Designing a minibinder against an ABM domain-containing protein

The target is an ABM domain-containing protein from Rhodobacterales. Its binding site is formed mainly by two helical stretches and the loops beside them.

Target sequence: MLSKTYHLKFPSLDAAQIAAPFVTETLGNAIPECRLSGLTVLIGKEGDISVNVFFPAVSDLKNFEKKHGGFIETMKKTFLFRSTGFDGVCIFNFEGNTEDAA

Starting binder, a 90-residue minibinder: SDAEEKRRLYRALKRIVRRIAREYMRETRDPRGVRRAFRRMLKLLKRLSLSDLRAMMALARKDPKEFKALVRAFLSQVAKNYDLFVYWLQ

This is the structural model for those sequences.
């Protein structure tokens, strides 16, 4: 399983609160489209948004990059924020209250 | 002045957001939730910096379809999770 991680730092919690639903709607649409095995989006009280996208295989990650790799650039047209991120191999994942993935 | 521009931008955005919210209230099964989310959005917009307001107004003018999508996403998710957005994140 692979993951892409994004960290978005907004100038204020107010700005992050307005942006967060757009992030979740945009990336939520990618779930069926790109066969995501997981998606988490967190909003922190200091104006941080953390996004973690999970993929079953490298081909799914590449398809996501093709279809949604520009989502940060699209968001920068509307919102003022800094972003960092990286891709990686998910070496451990625990879901304590989730139905087993089919 | 910067203060006058902020007030003008806020009022202009408020009109646009209100029109979108009224339209969405006719489509949703939770119009009361959408109205509360709308009031929350106005509260946040009033507190944004001039730079943020300019960027949002620029989107609303250049790509009204995308701005409408942004507003509808906010209203939908905040209506669903109102207590988290208002009480935990305040």
């Amino acid at each position: 399983m692979l993951s892409k991680t994004y960290h978005l730092k907004f100038p204020s919690l107010d700005a992050a609160q307005i942006a967060a639903p757009f992030v979740t709607e945009t990336l939520g649409n990618a779930i069926p489209e790109c066969r995501l095995s997981g998606l988490t989006v967190l909003i922190g009280k200091e104006g941080d948004i953390s996004v973690n996208v999970f993929f079953p295989a490298v081909s799914d990650l590449k398809n996501f990059e093709k279809k949604h790799g520009g989502f940060i650039e699209t968001m920068k047209k509307t919102f003022l924020f800094r972003s960092t991120g990286f891709d990686g191999v998910c070496i451990f994942n625990f879901e304590g209250n989730t139905e087993d993935a089919a | 002045s910067d203060a006058e521009e902020k007030r003008r931008l806020y009022r202009a955005l408020k009109r646009i957001v209100r029109r979108i919210a009224r339209e969405y209230m006719r489509e949703t099964r939770d119009p009361r939730g959408v109205r509360r989310a709308f009031r929350r959005m106005l509260k946040l917009l009033k507190r944004l910096s001039l730079s943020d307001l300019r960027a949002m107004m620029a989107l609303a003018r250049k790509d009204p379809k995308e701005f409408k999508a942004l507003v509808r996403a906010f209203l939908s998710q905040v209506a669903k999770n109102y207590d988290l957005f208002v009480y935990w994140l305040q």

On the target, the site includes residues from P11 to E25 and from T74 to L80, along with I43 and K45. All structures and outcomes described here are computed, and none is measured. Each mutant is made from the current lead, the best design so far, and compared with it. Edits always refer to the binder.

Is the L48A mutant an improvement or a regression in predicted binding over the starting design?

Result: A regression. The edit trims a loop leucine to alanine. Neither design can be placed reliably on the target, so contacts cannot explain the loss. The starting design remains the current lead.

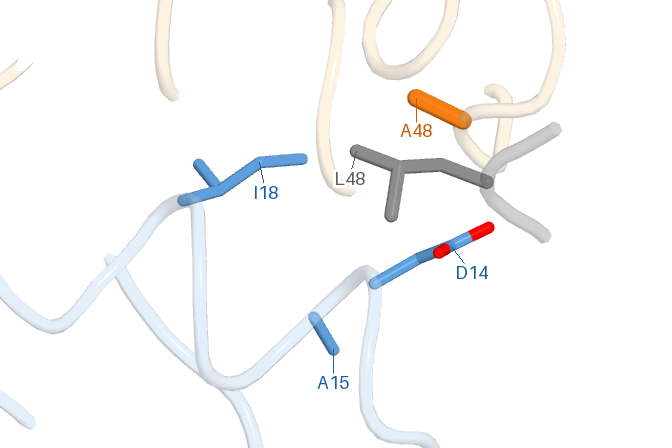
L48A is shown near target D14, A15 and I18, with the old side chain gray, the new one orange and target residues blue. These views use one predicted model apiece and draw its polar contacts as dashes; a bond that most other predictions lack is treated as absent in the text.

Does S76K bring about stronger predicted binding than that of the current lead?

Result: Yes, far stronger in the model. The binder now takes a well-defined position, with its new helix 4 lysine lying against target E25 and forming a salt bridge. Lysine offers reach and a positive charge that serine lacks, which probably helps anchor the helix. This mutant becomes the current lead.

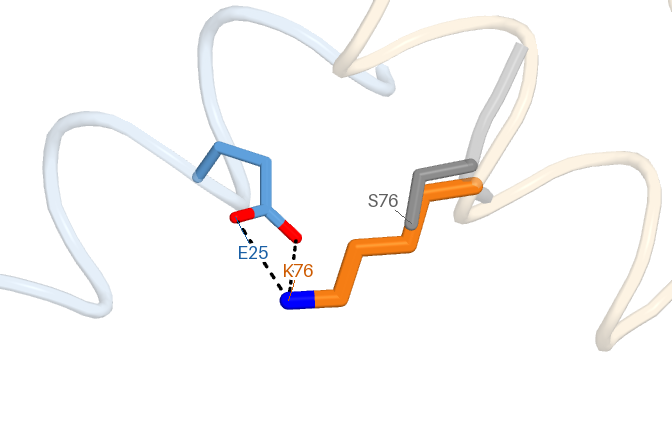
S76K is shown with target E25.

What is the call on E66D: keep, cut or indifferent?

Result: Indifferent; predicted binding is about flat. The binder's glutamate in helix 4 rests against target F22, while the shorter aspartate makes no lasting contact. That contact seems to contribute little when glutamate supplies it. The edit is not carried forward.

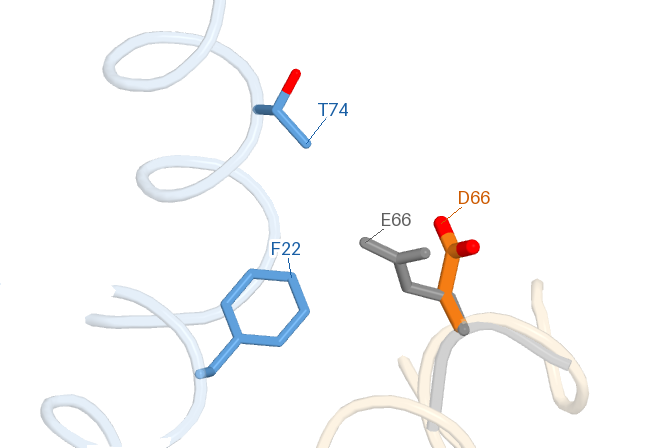
E66D is shown with target F22 and T74.

What does R40E+Q90S do to predicted affinity for the target?

Result: It lowers it sharply. Binder R40, in helix 2, hydrogen-bonds to target Q17, whereas the binder's terminal Q90 has no steady partner. The mutant has no dependable placement and is dropped. The charge reversal at 40 is the likelier cause, but the edits are not tested separately.

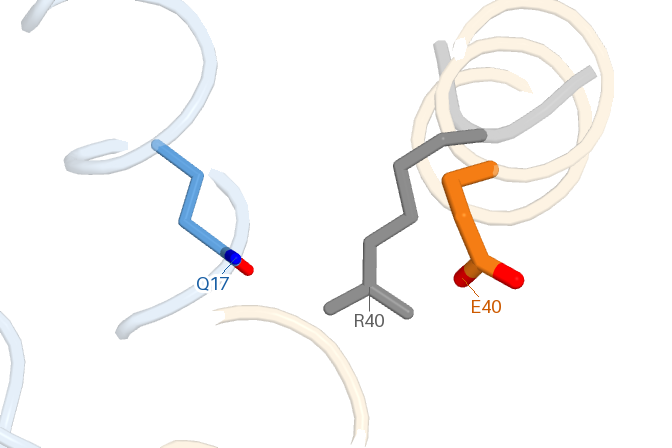
R40E is shown with target Q17.

Does M41V improve predicted binding to the target?

Result: No, it makes it much worse. Binder M41, in helix 2, only grazes target I18, yet with valine the complex loses its defined arrangement. So light a contact does not explain the loss. Methionine may support the binder's own fold better than the shorter, branched valine, and it stays.

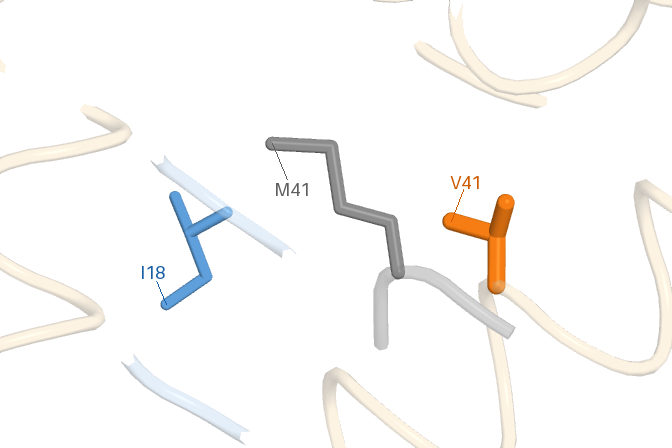
M41V is shown with target I18.

In modelled binding, is L70I an improvement or a regression over the current lead?

Result: An improvement. Leucine in helix 4 sits against target F22 and F79; isoleucine keeps both and adds target T78. Elsewhere, binder A73 meets target F22 and binder W88 gains a backbone hydrogen bond to target K45, while binder E66 eases away from F22. Isoleucine's branching plausibly fits this largely nonpolar patch better. The edit is carried forward.

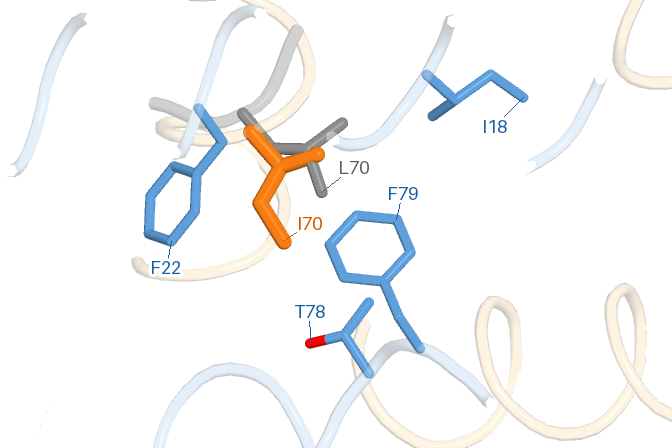
L70I is shown with target I18, F22, T78 and F79.

Is A55T expected to bind more strongly than the current lead?

Result: No; predicted binding roughly matches it. Alanine in helix 3 brushes target T78 and L80. Threonine presses more closely on L80, but binder M56 loses its contact with target I18. The changes may offset each other, and alanine is retained.

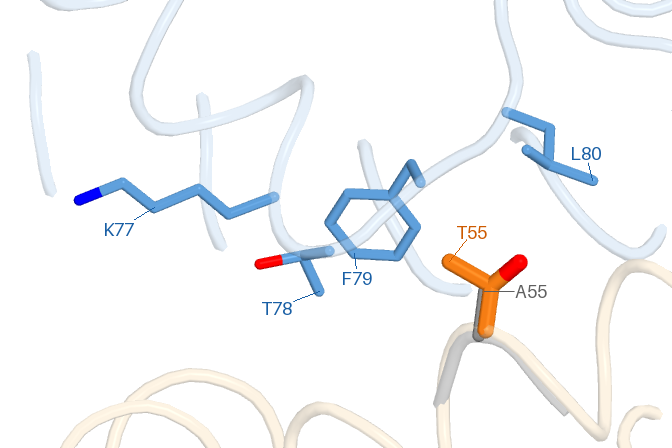
A55T is shown with target K77, T78, F79 and L80.

Keep, cut or indifferent: which applies to L48K?

Result: Cut; predicted binding worsens greatly. In the current lead, this loop leucine nestles against target D14, A15 and I18. With lysine, no trustworthy placement emerges, despite the acidic D14 nearby. Since alanine also does worse here, the position appears to need a sizeable nonpolar side chain.

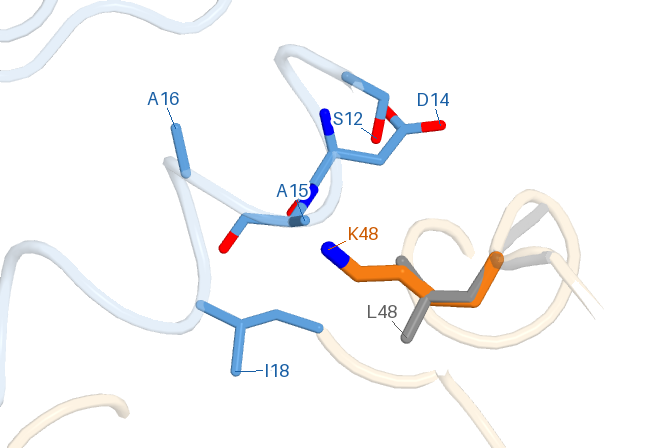
L48K, laid onto the earlier design's pose, is shown with target S12, D14, A15, A16 and I18.

How does D52W affect computed affinity?

Result: It lowers it. The helix 3 aspartate lightly touches target P11, A15 and L80. Tryptophan spreads over target F10, P11, A15, F79 and L80 and hydrogen-bonds to the L80 backbone. These added contacts do not explain the decline, and they show that a broader footprint need not be a better one. Aspartate stays.

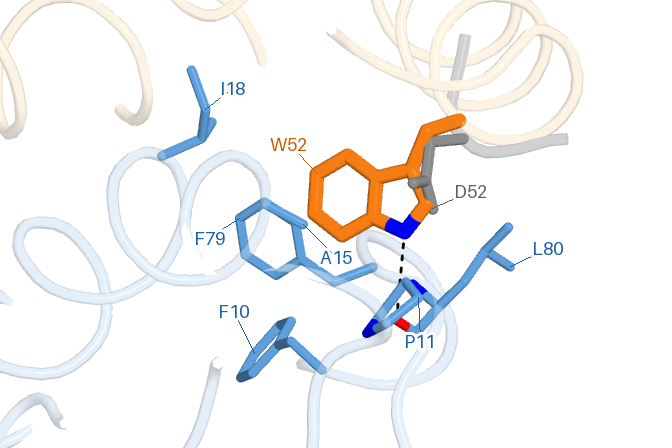
D52W is shown with target F10, P11, A15, I18, F79 and L80.

Does K76Q improve modelled binding?

Result: No, it makes it worse. Glutamine in helix 4 only skims target E25, and the lysine's salt bridge is gone. Binder A73 also loses contact with target F22, and binder Q77 loses its hydrogen bond to E25. With both serine and glutamine inferior, positive charge seems to matter here. Lysine is retained.

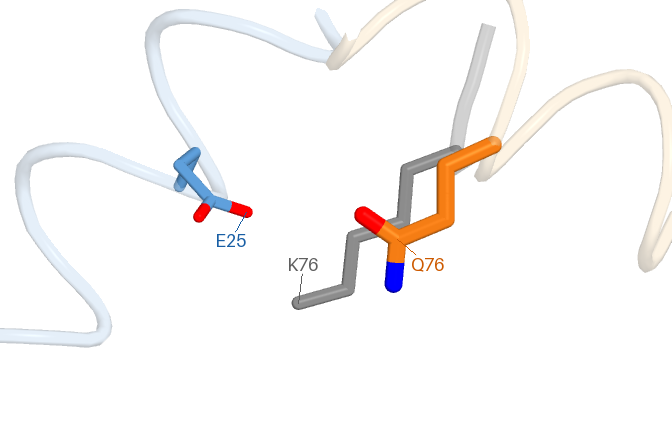
The binder edit K76Q is shown with target E25.

Is S51A+E66L a predicted improvement or a regression in binding?

Result: An improvement. Binder position 51, in helix 3, grazes target L80 before and after. At 66, leucine settles against target F22 and T74, which glutamate only brushes, although binder W88 loses its backbone hydrogen bond to target K45. Leucine suits an aromatic neighbour and alanine favors helices, so either edit could contribute. Both join the current lead.

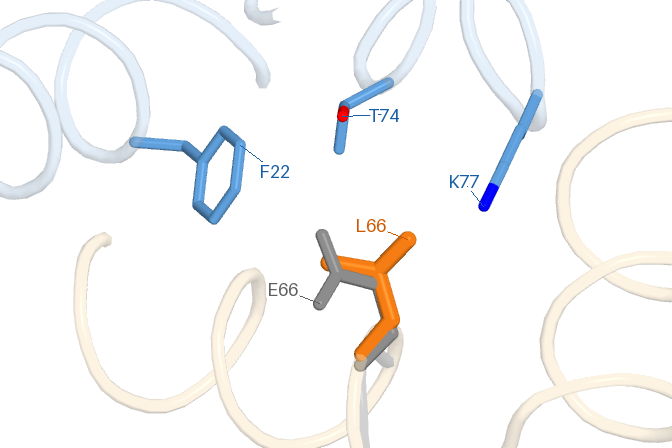
E66L is shown with target F22, T74 and K77.

Does F85L bring about stronger computed binding?

Result: No; it is about level with the current lead. Phenylalanine in helix 5 makes glancing contact with target Q17 and P21, and leucine only with Q17. Binder K76 also loses its close packing with target E25. Position 85 appears peripheral enough to do without a ring. The edit is not adopted.

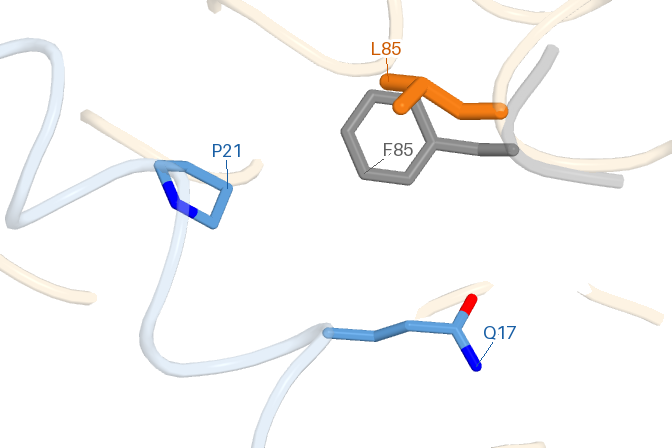
F85L is shown with target Q17 and P21.

What is the call on A55K+W88Y: keep, cut or indifferent?

Result: Indifferent; modelled binding hardly moves. Binder A55 rests on target L80, while lysine also reaches target T78 and F79 and hydrogen-bonds to the backbone of target K76. In helix 5, tyrosine lies against target K45 as tryptophan does. The extra contacts bring the pair no net benefit, and neither edit is kept.

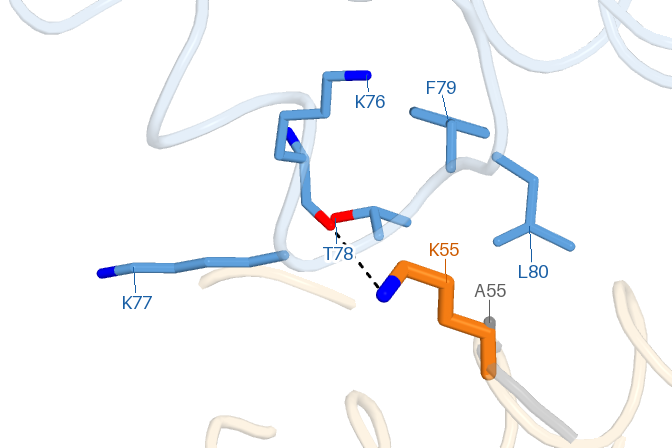
A55K is shown with target K76, K77, T78, F79 and L80.

What does M56V do to predicted affinity?

Result: It lowers it. Methionine in helix 3 reaches target I18, whereas valine manages only a faint contact with target T78. Binder Q77 gains a hydrogen bond to the backbone of target P21, evidently without making up the difference. Valine is probably too short to fill this space, and methionine stays.

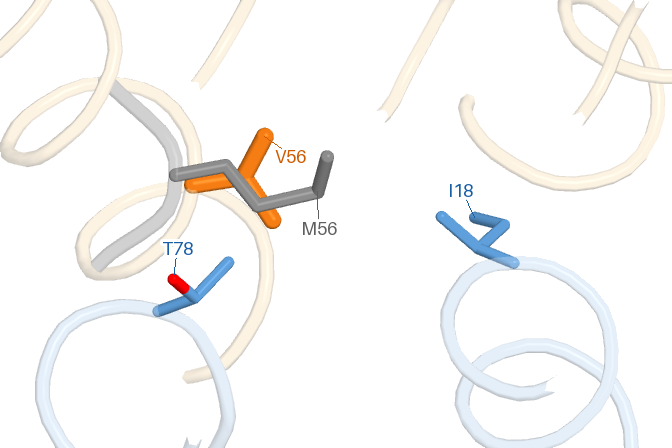
M56V is shown with target I18 and T78.

Is F74L predicted to improve binding?

Result: No, it makes it far worse. Binder F74, in helix 4, covers target Q17, I18 and P21, and the leucine mutant cannot be positioned with confidence. Because leucine is also hydrophobic, the size and flat shape of the ring are likely what matter. The current lead stands.

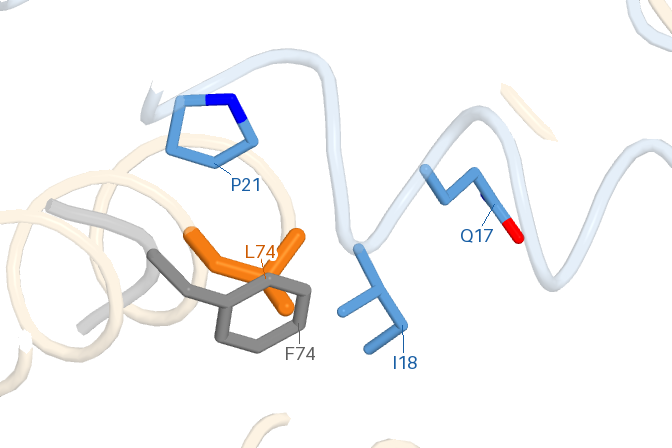
F74L is shown with target Q17, I18 and P21.

In computed binding, is L44Y+A55Y an improvement or a regression?

Result: A large regression. In helix 2, tyrosine 44 keeps leucine's contacts with target D14, Q17 and I18 and adds a hydrogen bond to Q17. Tyrosine 55 extends beyond target L80 to K77, T78 and F79 and hydrogen-bonds to the backbone of target K76. However, the hydrogen bonds from binder R40 to target Q17 and binder Q77 to target E25 disappear, as does binder L89's contact with target L13. The added bulk may shift the binder, though neither edit can be blamed alone. Both are dropped.

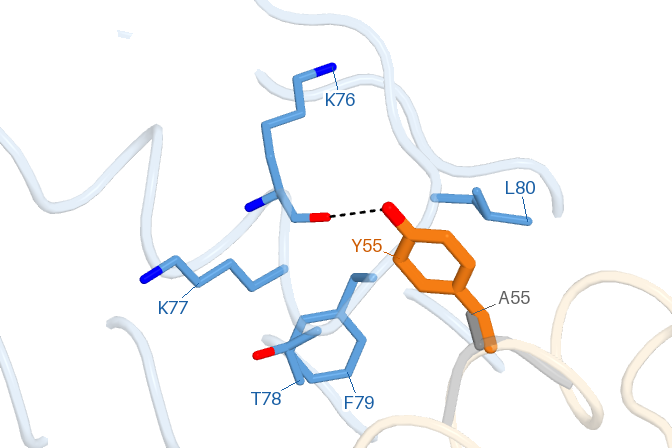
A55Y is shown with target K76, K77, T78, F79 and L80.

Does L59T give stronger predicted binding than the current lead?

Result: Yes, stronger binding is predicted. Leucine in helix 3 simply leans on target T78. Threonine keeps that contact and hydrogen-bonds to T78 and to the backbone of target K77. Its hydroxyl probably satisfies polar groups that leucine cannot. This mutant becomes the current lead.

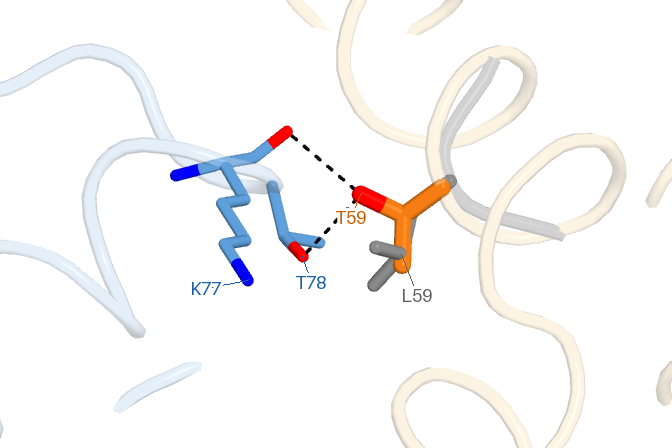
L59T is shown with target K77 and T78.

Keep, cut or indifferent: which applies to A55I?

Result: Indifferent; expected binding is essentially flat. Isoleucine adds target K77 and T78 to alanine's contact with L80, and binder M56 gains contact with target F79. As with threonine, a larger side chain at 55 seems to offer no advantage, so alanine stays.

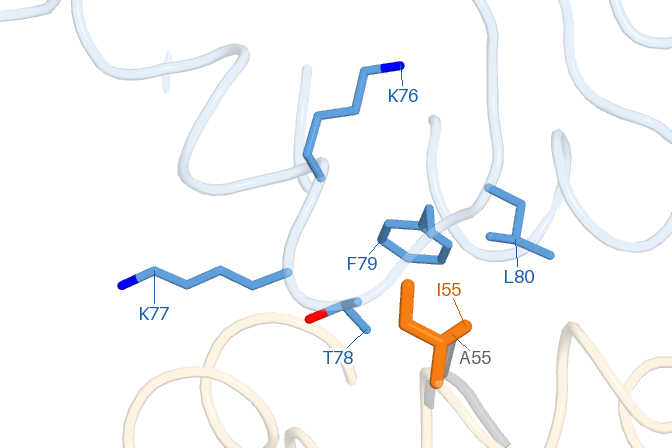
A55I is shown with target K76, K77, T78, F79 and L80.

The best design overall carries S51A+L59T+E66L+L70I+S76K. It is predicted to bind far better than the starting design, and its interface is modelled with confidence.

Final sequence: SDAEEKRRLYRALKRIVRRIAREYMRETRDPRGVRRAFRRMLKLLKRLSLADLRAMMATARKDPKLFKAIVRAFLKQVAKNYDLFVYWLQ

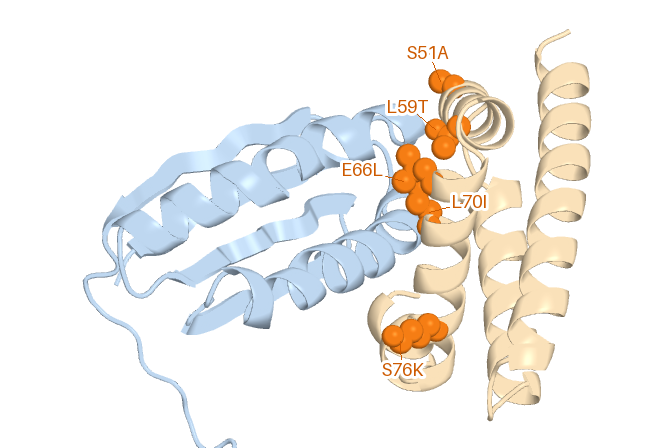
The final complex is shown with the target pale blue, the binder pale orange and the side chains that differ from the start as orange spheres.

The predictions favor a binder that covers the target's nonpolar surface around I18, P21, F22 and F79 with well-fitted hydrophobic side chains. On the binder, that means an aromatic ring at 74, isoleucine at 70, leucine at 48 and methionine at 56, with methionine also preferred at 41. Binder L44, L45, L66 and A73 complete this surface, while W88 meets target K45 and L89 meets target L13, Q17 and I43, although their separate contributions are not isolated.

Around that center, the predictions favor matched polar groups: a positive side chain at binder 76 facing target E25, and threonine at 59 for target T78 and the K77 backbone. The final model also pairs binder R40 with target Q17, binder R47 with target D14, and binder Q77 with target E25. Binder positions 55 and 85 tolerate some variation without gain.

The predictions argue against shrinking or charging binder L48, replacing M41 or M56 with valine, removing the ring of F74 and neutralizing K76. They also disfavor tryptophan at 52 and the pairs R40E+Q90S and L44Y+A55Y. Against this target, suitable shape and polar pairing appear to count for more than added bulk.